Target, a RES family NAD+ phosphorylase from Bacteroidota: MIVFRLSKQMYADDLSGKGAEIAGGRWNSRSRAMLYTSQSVALCVTEIAVHVPLGIIPENYMLIHIEIPDNEIFESKKLPSDWQLFPHSDSTQQLGDVFLKNKKFLVMKVPSAVVKGDFNYLINLQHPDFKKVKIIKKEKISFDQRLFVR

Starting minibinder: MRVSEDLVERVAEDGREYRAEGYPQFAFKSPDLRGLSEEEAEELVRRVLERLGIEPNEKIRYQVFTTRLGYSELRLPLNGEEFPDDFGF

Predicted starting complex, target first:
């Protein structure tokens, strides 16, 4: 299946999860790499729109099309009750850290805290099957300025 | 002064923890970063570098920003190397 990622052009080939490793994410603690991707281009744009610096229109972004095996995807039956908090709590980070450590699955499917009903796909770079994760297309993208003019 | 001693110390302590783990780049998230002017952000970074024992240099390019979700973040690549904007949805 194909999942999507937006990154600055200088990082268009970077699948390291380094940014999330340094800063932490909703589903990973600091010092634990996780590659964040979205189920659709629209979700990916929406996630970027709420996370970029306020008052800035993002420039020099690439839309990255990533192929993942669809038989290595884990979806938790039960999520922490506070999984949608802003800012996020440690509870979702602990869930993601277990996924990263046990390496049972290559990908974790999680609900978006931003767009109800949509899902993000989180990829474990430490999983033996990460070699199956491939960039199949990179393209320049411009954002509709109306998404950022508030 | 918007740049309190408490804020400087919290950022510097976080930076020391990152460096102890082998990361020459770090990110600090706090609502206390919200609304800092360019001059206040520069003062914060200068005082943090002093606490870390790091000489100011042209290679250290920091960012302080707030997102639409209301998160405020300082990104401080002490080695002069930027790192990806992985937002960790």
């Amino acid at each position: 299946m194909i999942v999507f990622r937006l990154s600055k052009q200088m990082y268009a080939d970077d699948l390291s999860g380094k940014g999330a490793e340094i800063a932490g994410g909703r589903w990973n603690s600091r010092s634990r790499a996780m590659l964040y991707t979205s189920q659709s281009v629209a979700l990916c744009v929406t996630e970027i729109a709420v996370h970029v610096p306020l008052g800035i229109i993002p420039e020099n972004y690439m839309l990255i099309h990533i192929e993942i095996p669809d038989n290595e995807i884990f979806e938790s039956k039960k999520l922490p009750s506070d999984w949608q908090l802003f800012p996020h709590s440690d509870s979702t980070q602990q869930l993601g850290d277990v996924f990263l450590k046990n390496k049972k699955f290559l990908v974790m499917k999680v609900p978006s805290a931003v767009v109800k009903g949509d899902f993000n796909y989180l990829i474990n770079l430490q999983h033996p099957d990460f070699k199956k994760v491939k960039i199949i297309k990179k393209e320049k993208i411009s954002f509709d300025q109306r998404l950022f003019v508030r | 002064m918007r740049v309190s001693e408490d804020l400087v110390e919290r950022v510097a302590e976080d930076g020391r923890e990152y460096r102890a783990e082998g990361y020459p780049q770090f990110a600090f998230k706090s609502p206390d970063l919200r609304g800092l002017s360019e001059e206040e952000a520069e003062e914060l970074v200068r005082r943090v570098l002093e606490r870390l024992g790091i000489e100011p240099n042209e290679k250290i390019r920091y960012q302080v920003f707030t997102t639409r979700l209301g998160y405020s973040e300082l990104r401080l690549p002490l080695n002069g190397e930027e790192f990806p904007d992985d937002f960790g949805f």

The target's site includes a stretch from Lys18 to Ser31, another from Glu47 to Leu54, and loops carrying Tyr11 and Phe86. The binder meets it with a helix, strands, loops and a C-terminal tail. All structures and binding outcomes here are computed predictions, not measurements.

Each step mutates the parent, the best binder so far, which is replaced only when a variant beats it.

## Step 1: Position 68

If built, would the Arg68 to Ser variant outbind the parent? Probably not; it is predicted to fall short.

In its loop, Arg68 rests against target Val50, Leu54 and Phe148 and hydrogen-bonds to the Phe148 backbone. Serine keeps only a bond to the Val50 backbone. The long side chain seems useful despite the like charge of target Arg150 nearby.

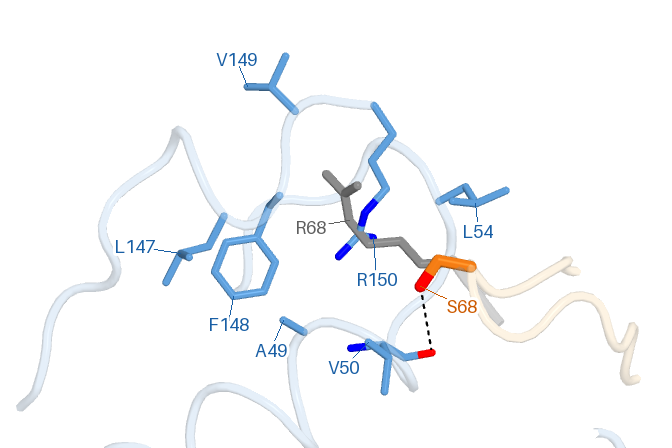
Arg68 to Ser near target Val50, Leu54 and Phe148, with the old side chain gray, the new one orange and target residues blue. Dashes in these pictures mark polar contacts in a single prediction; the text follows the consensus of the predictions, so the two can differ.

## Step 2: Positions 18, 68 and 87

Suppose we introduce Tyr18 to Leu, Arg68 to Glu and Phe87 to Leu. What happens? Predicted binding weakens sharply.

In the parent, helix residue Tyr18 touches target Ile22 and Arg30, while tail residue Phe87 meets target Ile48, His51 and Val52. Glu68 might complement target Arg150, but the variant has no reliable pose, so blame cannot be assigned.

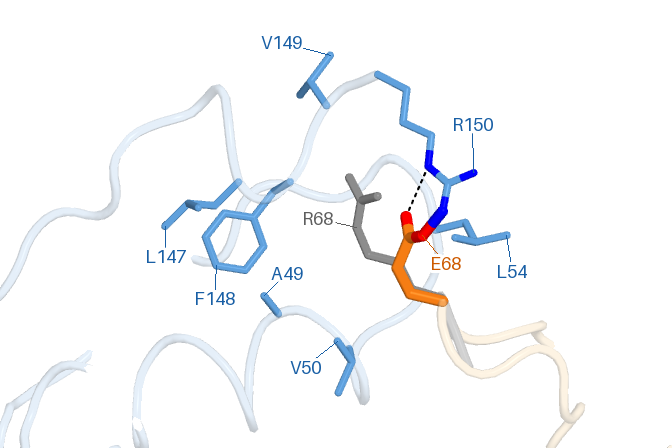
Arg68 to Glu near target Val50, Phe148 and Arg150.

## Step 3: Positions 65, 66 and 83

Do Phe65 to Trp, Thr66 to Met and Phe83 to Met hold the target more firmly? No, much less firmly, by prediction.

The parent's second strand lays Phe65 on target Pro53 and pairs Thr66 with the target Leu54 backbone. In the tail, Phe83 covers target Ile22. The replacements remain largely nonpolar, yet no dependable complex emerges, so shape may matter.

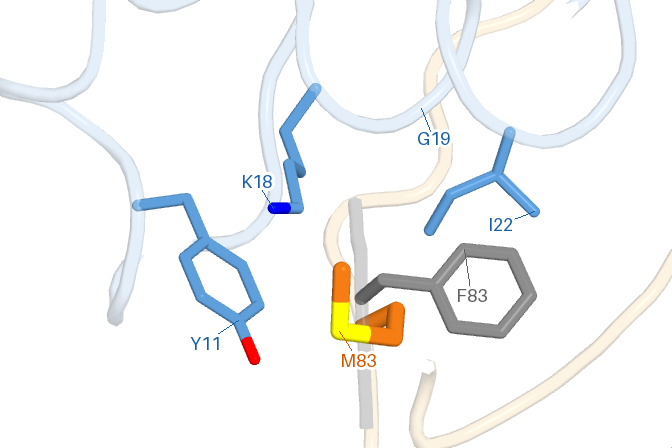
Phe83 to Met near target Tyr11 and Ile22.

## Step 4: Positions 25, 28 and 29

Keep or cut Gln25 to Glu, Phe28 to Trp and Lys29 to Ile? Cut; modelled binding is far worse.

All lie in the first strand. Glu25 loses glutamine's contact with target Ile22, and position 28 makes no lasting contact either way. Ile29 touches target Ala23 but cannot donate lysine's hydrogen bond to its backbone. Either loss could contribute.

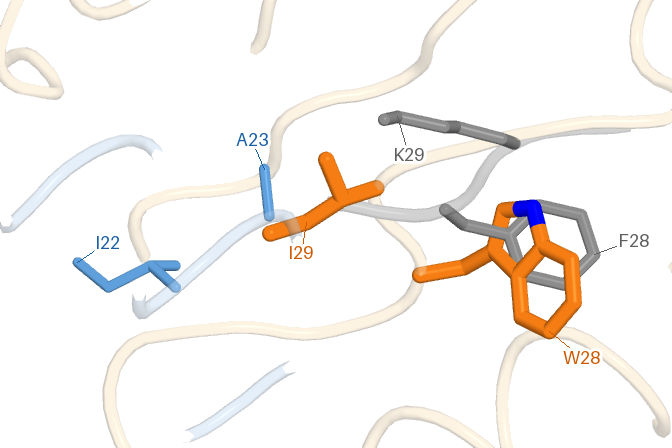
Lys29 to Ile and Phe28 to Trp near target Ile22 and Ala23, with the old binder laid onto the new pose.

## Step 5: Position 23

How would a binder carrying Tyr23 to Asn fare? Likely worse than the parent.

This loop tyrosine hydrogen-bonds to target Glu21 and lies against both it and Ser31. Asparagine only grazes the target, and binder Tyr18 loses its packing against target Ile22. The smaller side chain probably lacks the necessary reach and surface.

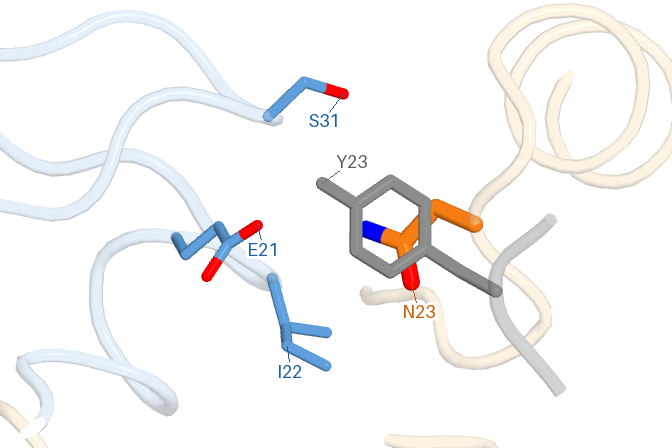
Tyr23 to Asn near target Glu21, Ile22 and Ser31.

## Step 6: Positions 21, 68 and 69

Do Glu21 to Met, Arg68 to Gln and Leu69 to Pro strengthen or weaken the grip? They are predicted to weaken it greatly.

The binder's helical Glu21 only brushes target Ser31, but Arg68 and Leu69 both bond to the target Val50 backbone. Proline lacks a backbone NH and could distort this loop, though without a trustworthy pose that remains a guess.

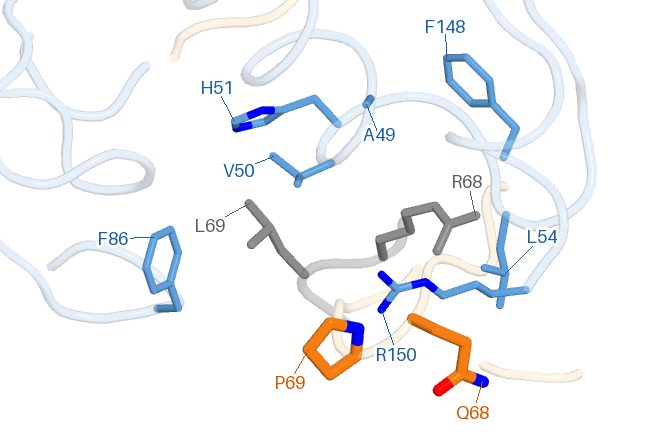
Arg68 to Gln and Leu69 to Pro near target Val50 and His51, with the variant laid onto the parent's pose.

## Step 7: Positions 14, 21 and 23

Would a variant with Asp14 to Glu, Glu21 to His and Tyr23 to Trp beat the parent? Probably not; it is expected to fall far short.

Helix residue Asp14 forms a salt bridge with target Arg30. Glutamate keeps the charge but lengthens the side chain, while Trp23 drops tyrosine's hydroxyl. The placement becomes too uncertain to separate these effects.

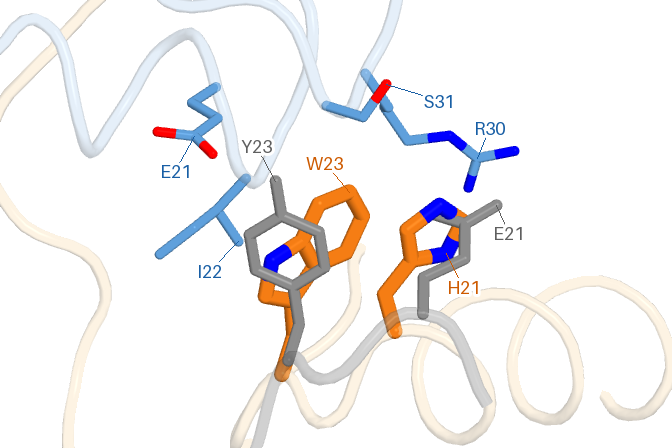
Tyr23 to Trp and Glu21 to His near target Glu21, Arg30 and Ser31.

## Step 8: Position 71

Suppose Tyr71 to Glu is introduced. What happens to binding? It likely improves, and this variant becomes the parent.

On the third strand, tyrosine lies against target Phe86 and Pro87 and bonds to the His88 backbone. Glutamate hardly reaches Phe86. Meanwhile, binder Lys29 gains packing on target Ala23 and a bond to the Gly24 backbone. That bond also appears in step 1, so it is an incomplete explanation.

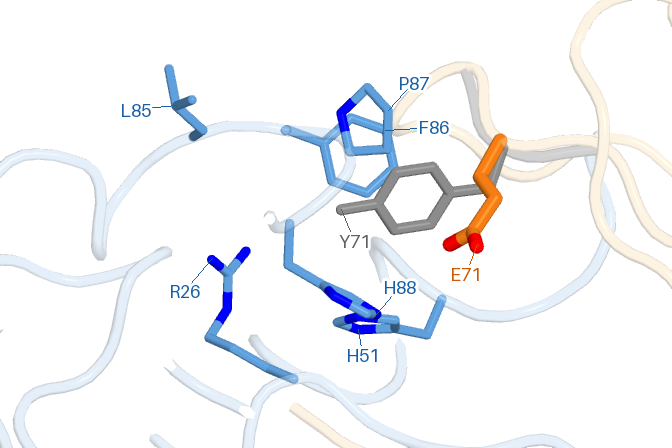
Tyr71 to Glu near target Phe86, Pro87 and His88.

## Step 9: Position 69

Does Leu69 to Arg leave the target more firmly bound? No, the prediction is a looser hold.

Arginine preserves this loop residue's contacts with target Val50, His51 and Phe86, but brings a positive charge close to target Arg26. Repulsion is a plausible cause.

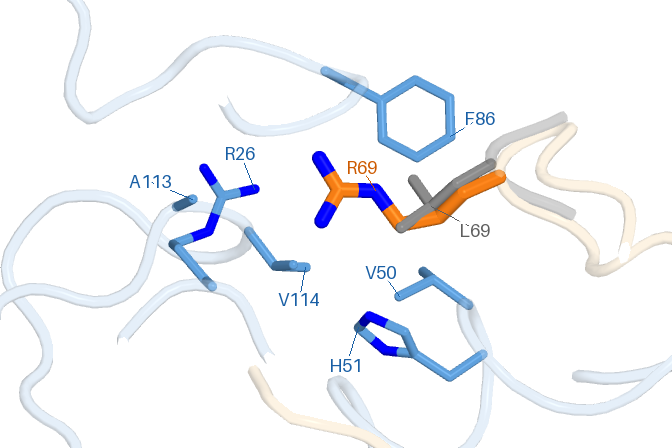
Leu69 to Arg near target Arg26, Val50, His51 and Phe86.

## Step 10: Positions 25, 29 and 66

What is the call on Gln25 to Asn, Lys29 to Arg and Thr66 to Lys? Cut; predicted binding drops steeply.

These strand positions contact target Ile22, Ala23 and Gly24, and the Leu54 backbone. Position 25 becomes shorter, 29 bulkier, and 66 loses its strand-favoring branch. No credible pose is available to show which matters.

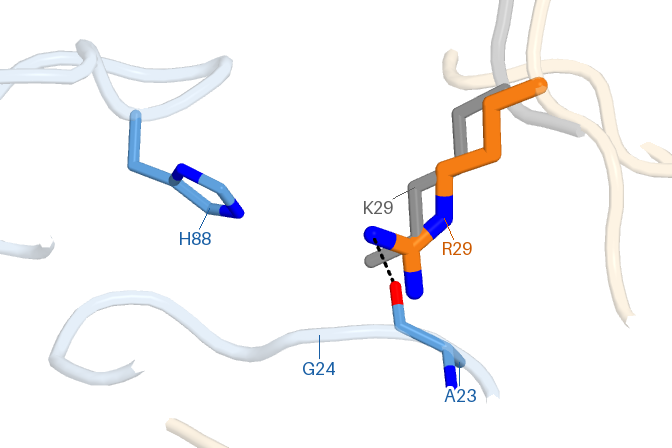
Lys29 to Arg near target Ala23, Gly24 and His88.

## Step 11: Position 73

Were the binder to carry Glu73 to Met, how would it compare? Likely worse than the parent.

Glutamate on the third strand scarcely meets target Ala23, whereas methionine settles against it. However, binder Phe83 loses its packing on target Ile22. That may outweigh the new contact, though the cause is unclear.

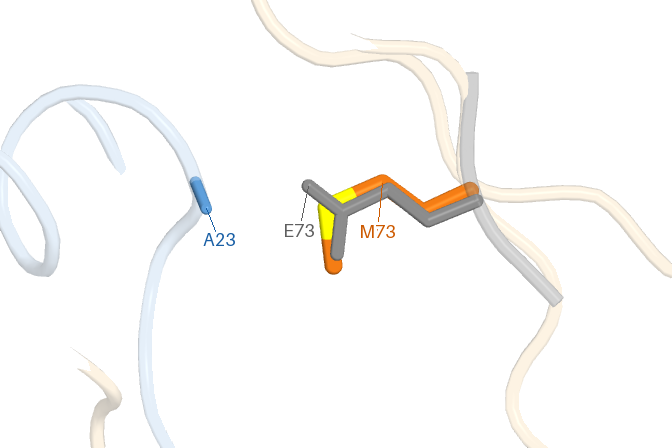
Glu73 to Met near target Ala23.

## Step 12: Positions 15, 17 and 24

Do Gly15 to Ile, Glu17 to Arg and Pro24 to Glu tighten or loosen the grip? They tighten it greatly in the model, and all three pass into the new parent.

None of the new residues holds a steady target contact, and Glu17's salt bridge with target Arg30 disappears. Binder Ala27 gains packing on target Ile22, which Tyr18 gives up, and a backbone hydrogen bond to Arg30. Replacing a helix glycine or loop proline may help the fold, but no single mutation can be credited.

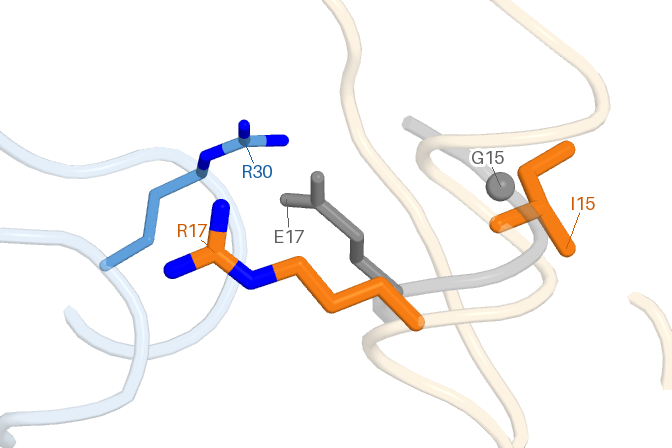
Glu17 to Arg and Gly15 to Ile near target Arg30.

## Step 13: Positions 14, 29 and 84

Would Asp14 to Ala, Lys29 to Arg and Pro84 to Asp outdo the parent? Probably not; predicted binding is far weaker.

Ala14 gives up the salt bridge to target Arg30. Arg29 retains lysine's contacts, and Asp84 in the tail stays on target Tyr11 while pairing with Arg5. The lost bridge or the loss of proline's rigidity may be responsible.

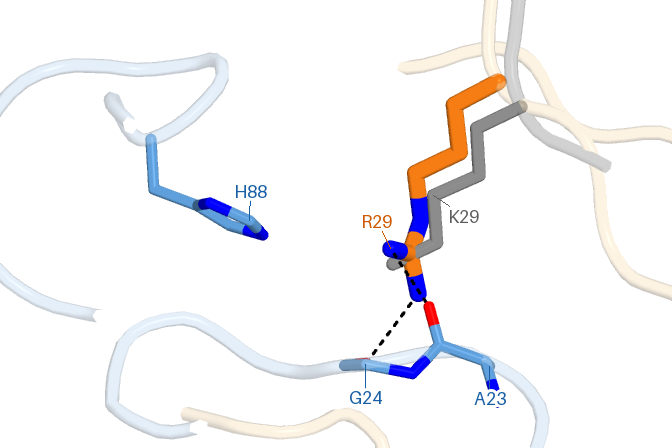
Lys29 to Arg near target Ala23, Gly24 and His88.

## Step 14: Position 18

Suppose we make Tyr18 to Gln. What follows? Binding probably weakens.

The helix tyrosine lies against target Arg30, which glutamine only skims. Binder Gln25 also loses target Lys18 and Ile22. An aromatic face likely suits the arginine and helps seat this region.

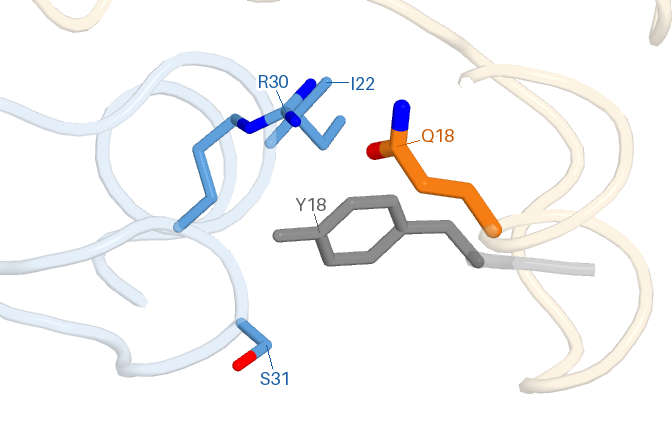
Tyr18 to Gln near target Ile22, Arg30 and Ser31.

## Step 15: Positions 67, 69 and 87

Is the target held more firmly with Thr67 to Arg, Leu69 to Phe and Phe87 to Val? No, about as firmly in the model, so the parent stays.

On the second strand, Arg67 adds a hydrogen bond to the target His51 backbone. Phe69 gains a backbone bond to target Val50 but loses His51 and Phe86. Val87 keeps target His51 but loses Ile48 and Val52. Gains and losses may cancel.

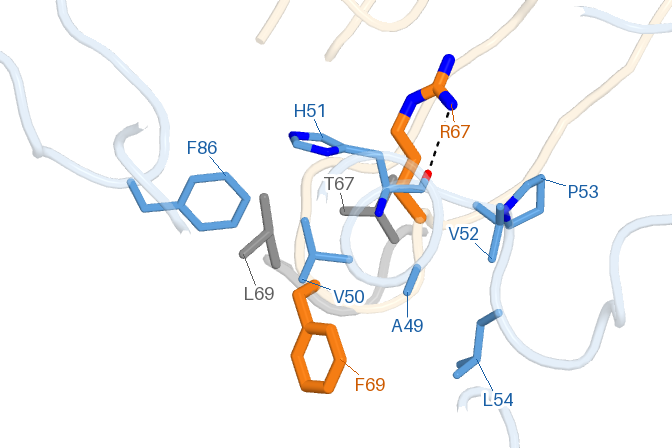
Leu69 to Phe and Thr67 to Arg near target Val50, His51 and Phe86.

## Step 16: Positions 82, 85 and 89

Keep or cut Glu82 to Ala, Asp85 to Asn and Phe89 to Gly? Cut; expected binding worsens.

In the tail, Ala82 keeps its backbone bond to target Tyr11 and adds contact with Met10. Neutral Asn85 loses the salt bridge to target Lys8, and Gly89 removes the ring lying against target Tyr36, Glu47 and Asn120. Both losses are plausible causes.

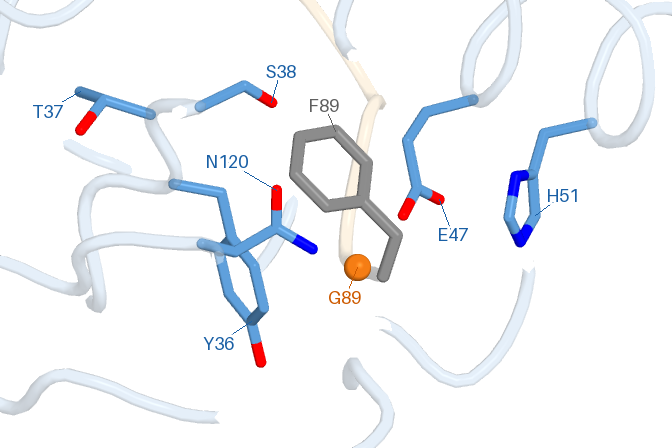
Phe89 to Gly near target Tyr36, Glu47 and Asn120.

## Step 17: Position 89

How would the binder fare with Phe89 to Tyr? Likely on par with the parent, which is retained.

The terminal ring keeps its contacts, and the hydroxyl bonds to target Ser38. That bond may merely repay the cost of taking the hydroxyl out of water.

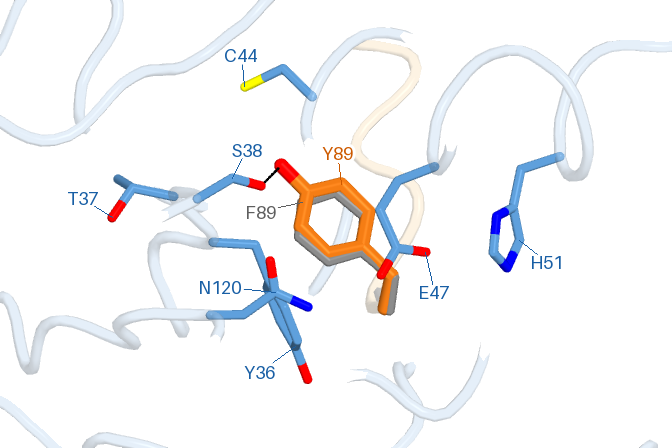
Phe89 to Tyr near target Tyr36, Ser38, Glu47 and Asn120.

## Step 18: Positions 24, 25 and 71

Do Glu24 to Pro, Gln25 to Pro and Glu71 to Ile strengthen or weaken the grip? They weaken it markedly, by prediction.

Pro25 still touches target Ile22 but loses glutamine's hydrogen bond to Lys18. Positions 24 and 71 make little or no contact before or after. Consecutive prolines may strain the entry to the first strand, though their effect is not isolated.

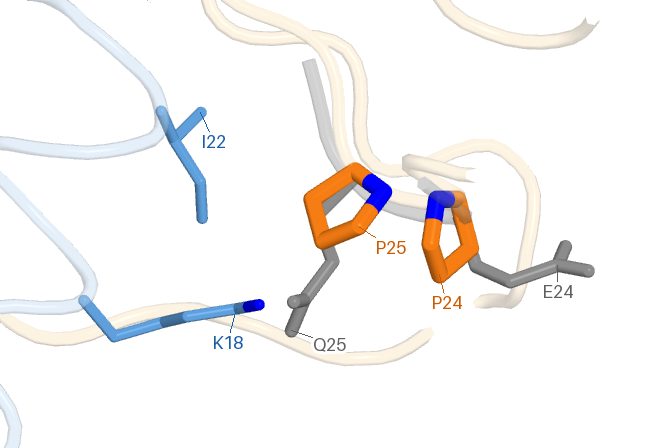
Gln25 to Pro and Glu24 to Pro near target Lys18 and Ile22.

## The resulting binder

The best design comes from step 12 and is predicted to bind far better than the start. It carries Gly15 to Ile, Glu17 to Arg, Pro24 to Glu and Tyr71 to Glu.

Final sequence: MRVSEDLVERVAEDIRRYRAEGYEQFAFKSPDLRGLSEEEAEELVRRVLERLGIEPNEKIRYQVFTTRLGESELRLPLNGEEFPDDFGF

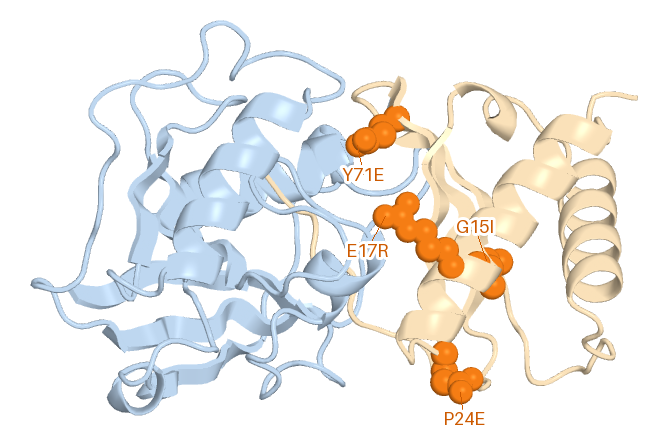
The final complex, with the target pale blue, the binder pale orange and side chains that differ from the start as orange spheres.

## What this target wants

Single mutations show that the predictions favor binder aromatics at 18, against target Arg30, and 23, against target Glu21 and Ser31. They also favor arginine's reach at 68, uncharged leucine at 69 near target Arg26, and glutamates at 71 and 73. Phenylalanine and tyrosine serve equally at 89.

Grouped mutations give weaker support for keeping Asp14 and Asp85 opposite target Arg30 and Lys8, hydrogen-bond donors at 25 and 29, and the Phe65, Thr66 and Phe83 contacts. Asp86's salt bridge to target Arg5 goes untested. The trio Ile15, Arg17 and Glu24 is favored despite lacking steady contacts.

The predictions discourage shrinking residues 18, 23 or 68, placing positive charge at 69 and, less certainly, introducing proline at 25 or 69. An added contact alone is no assurance of better predicted binding.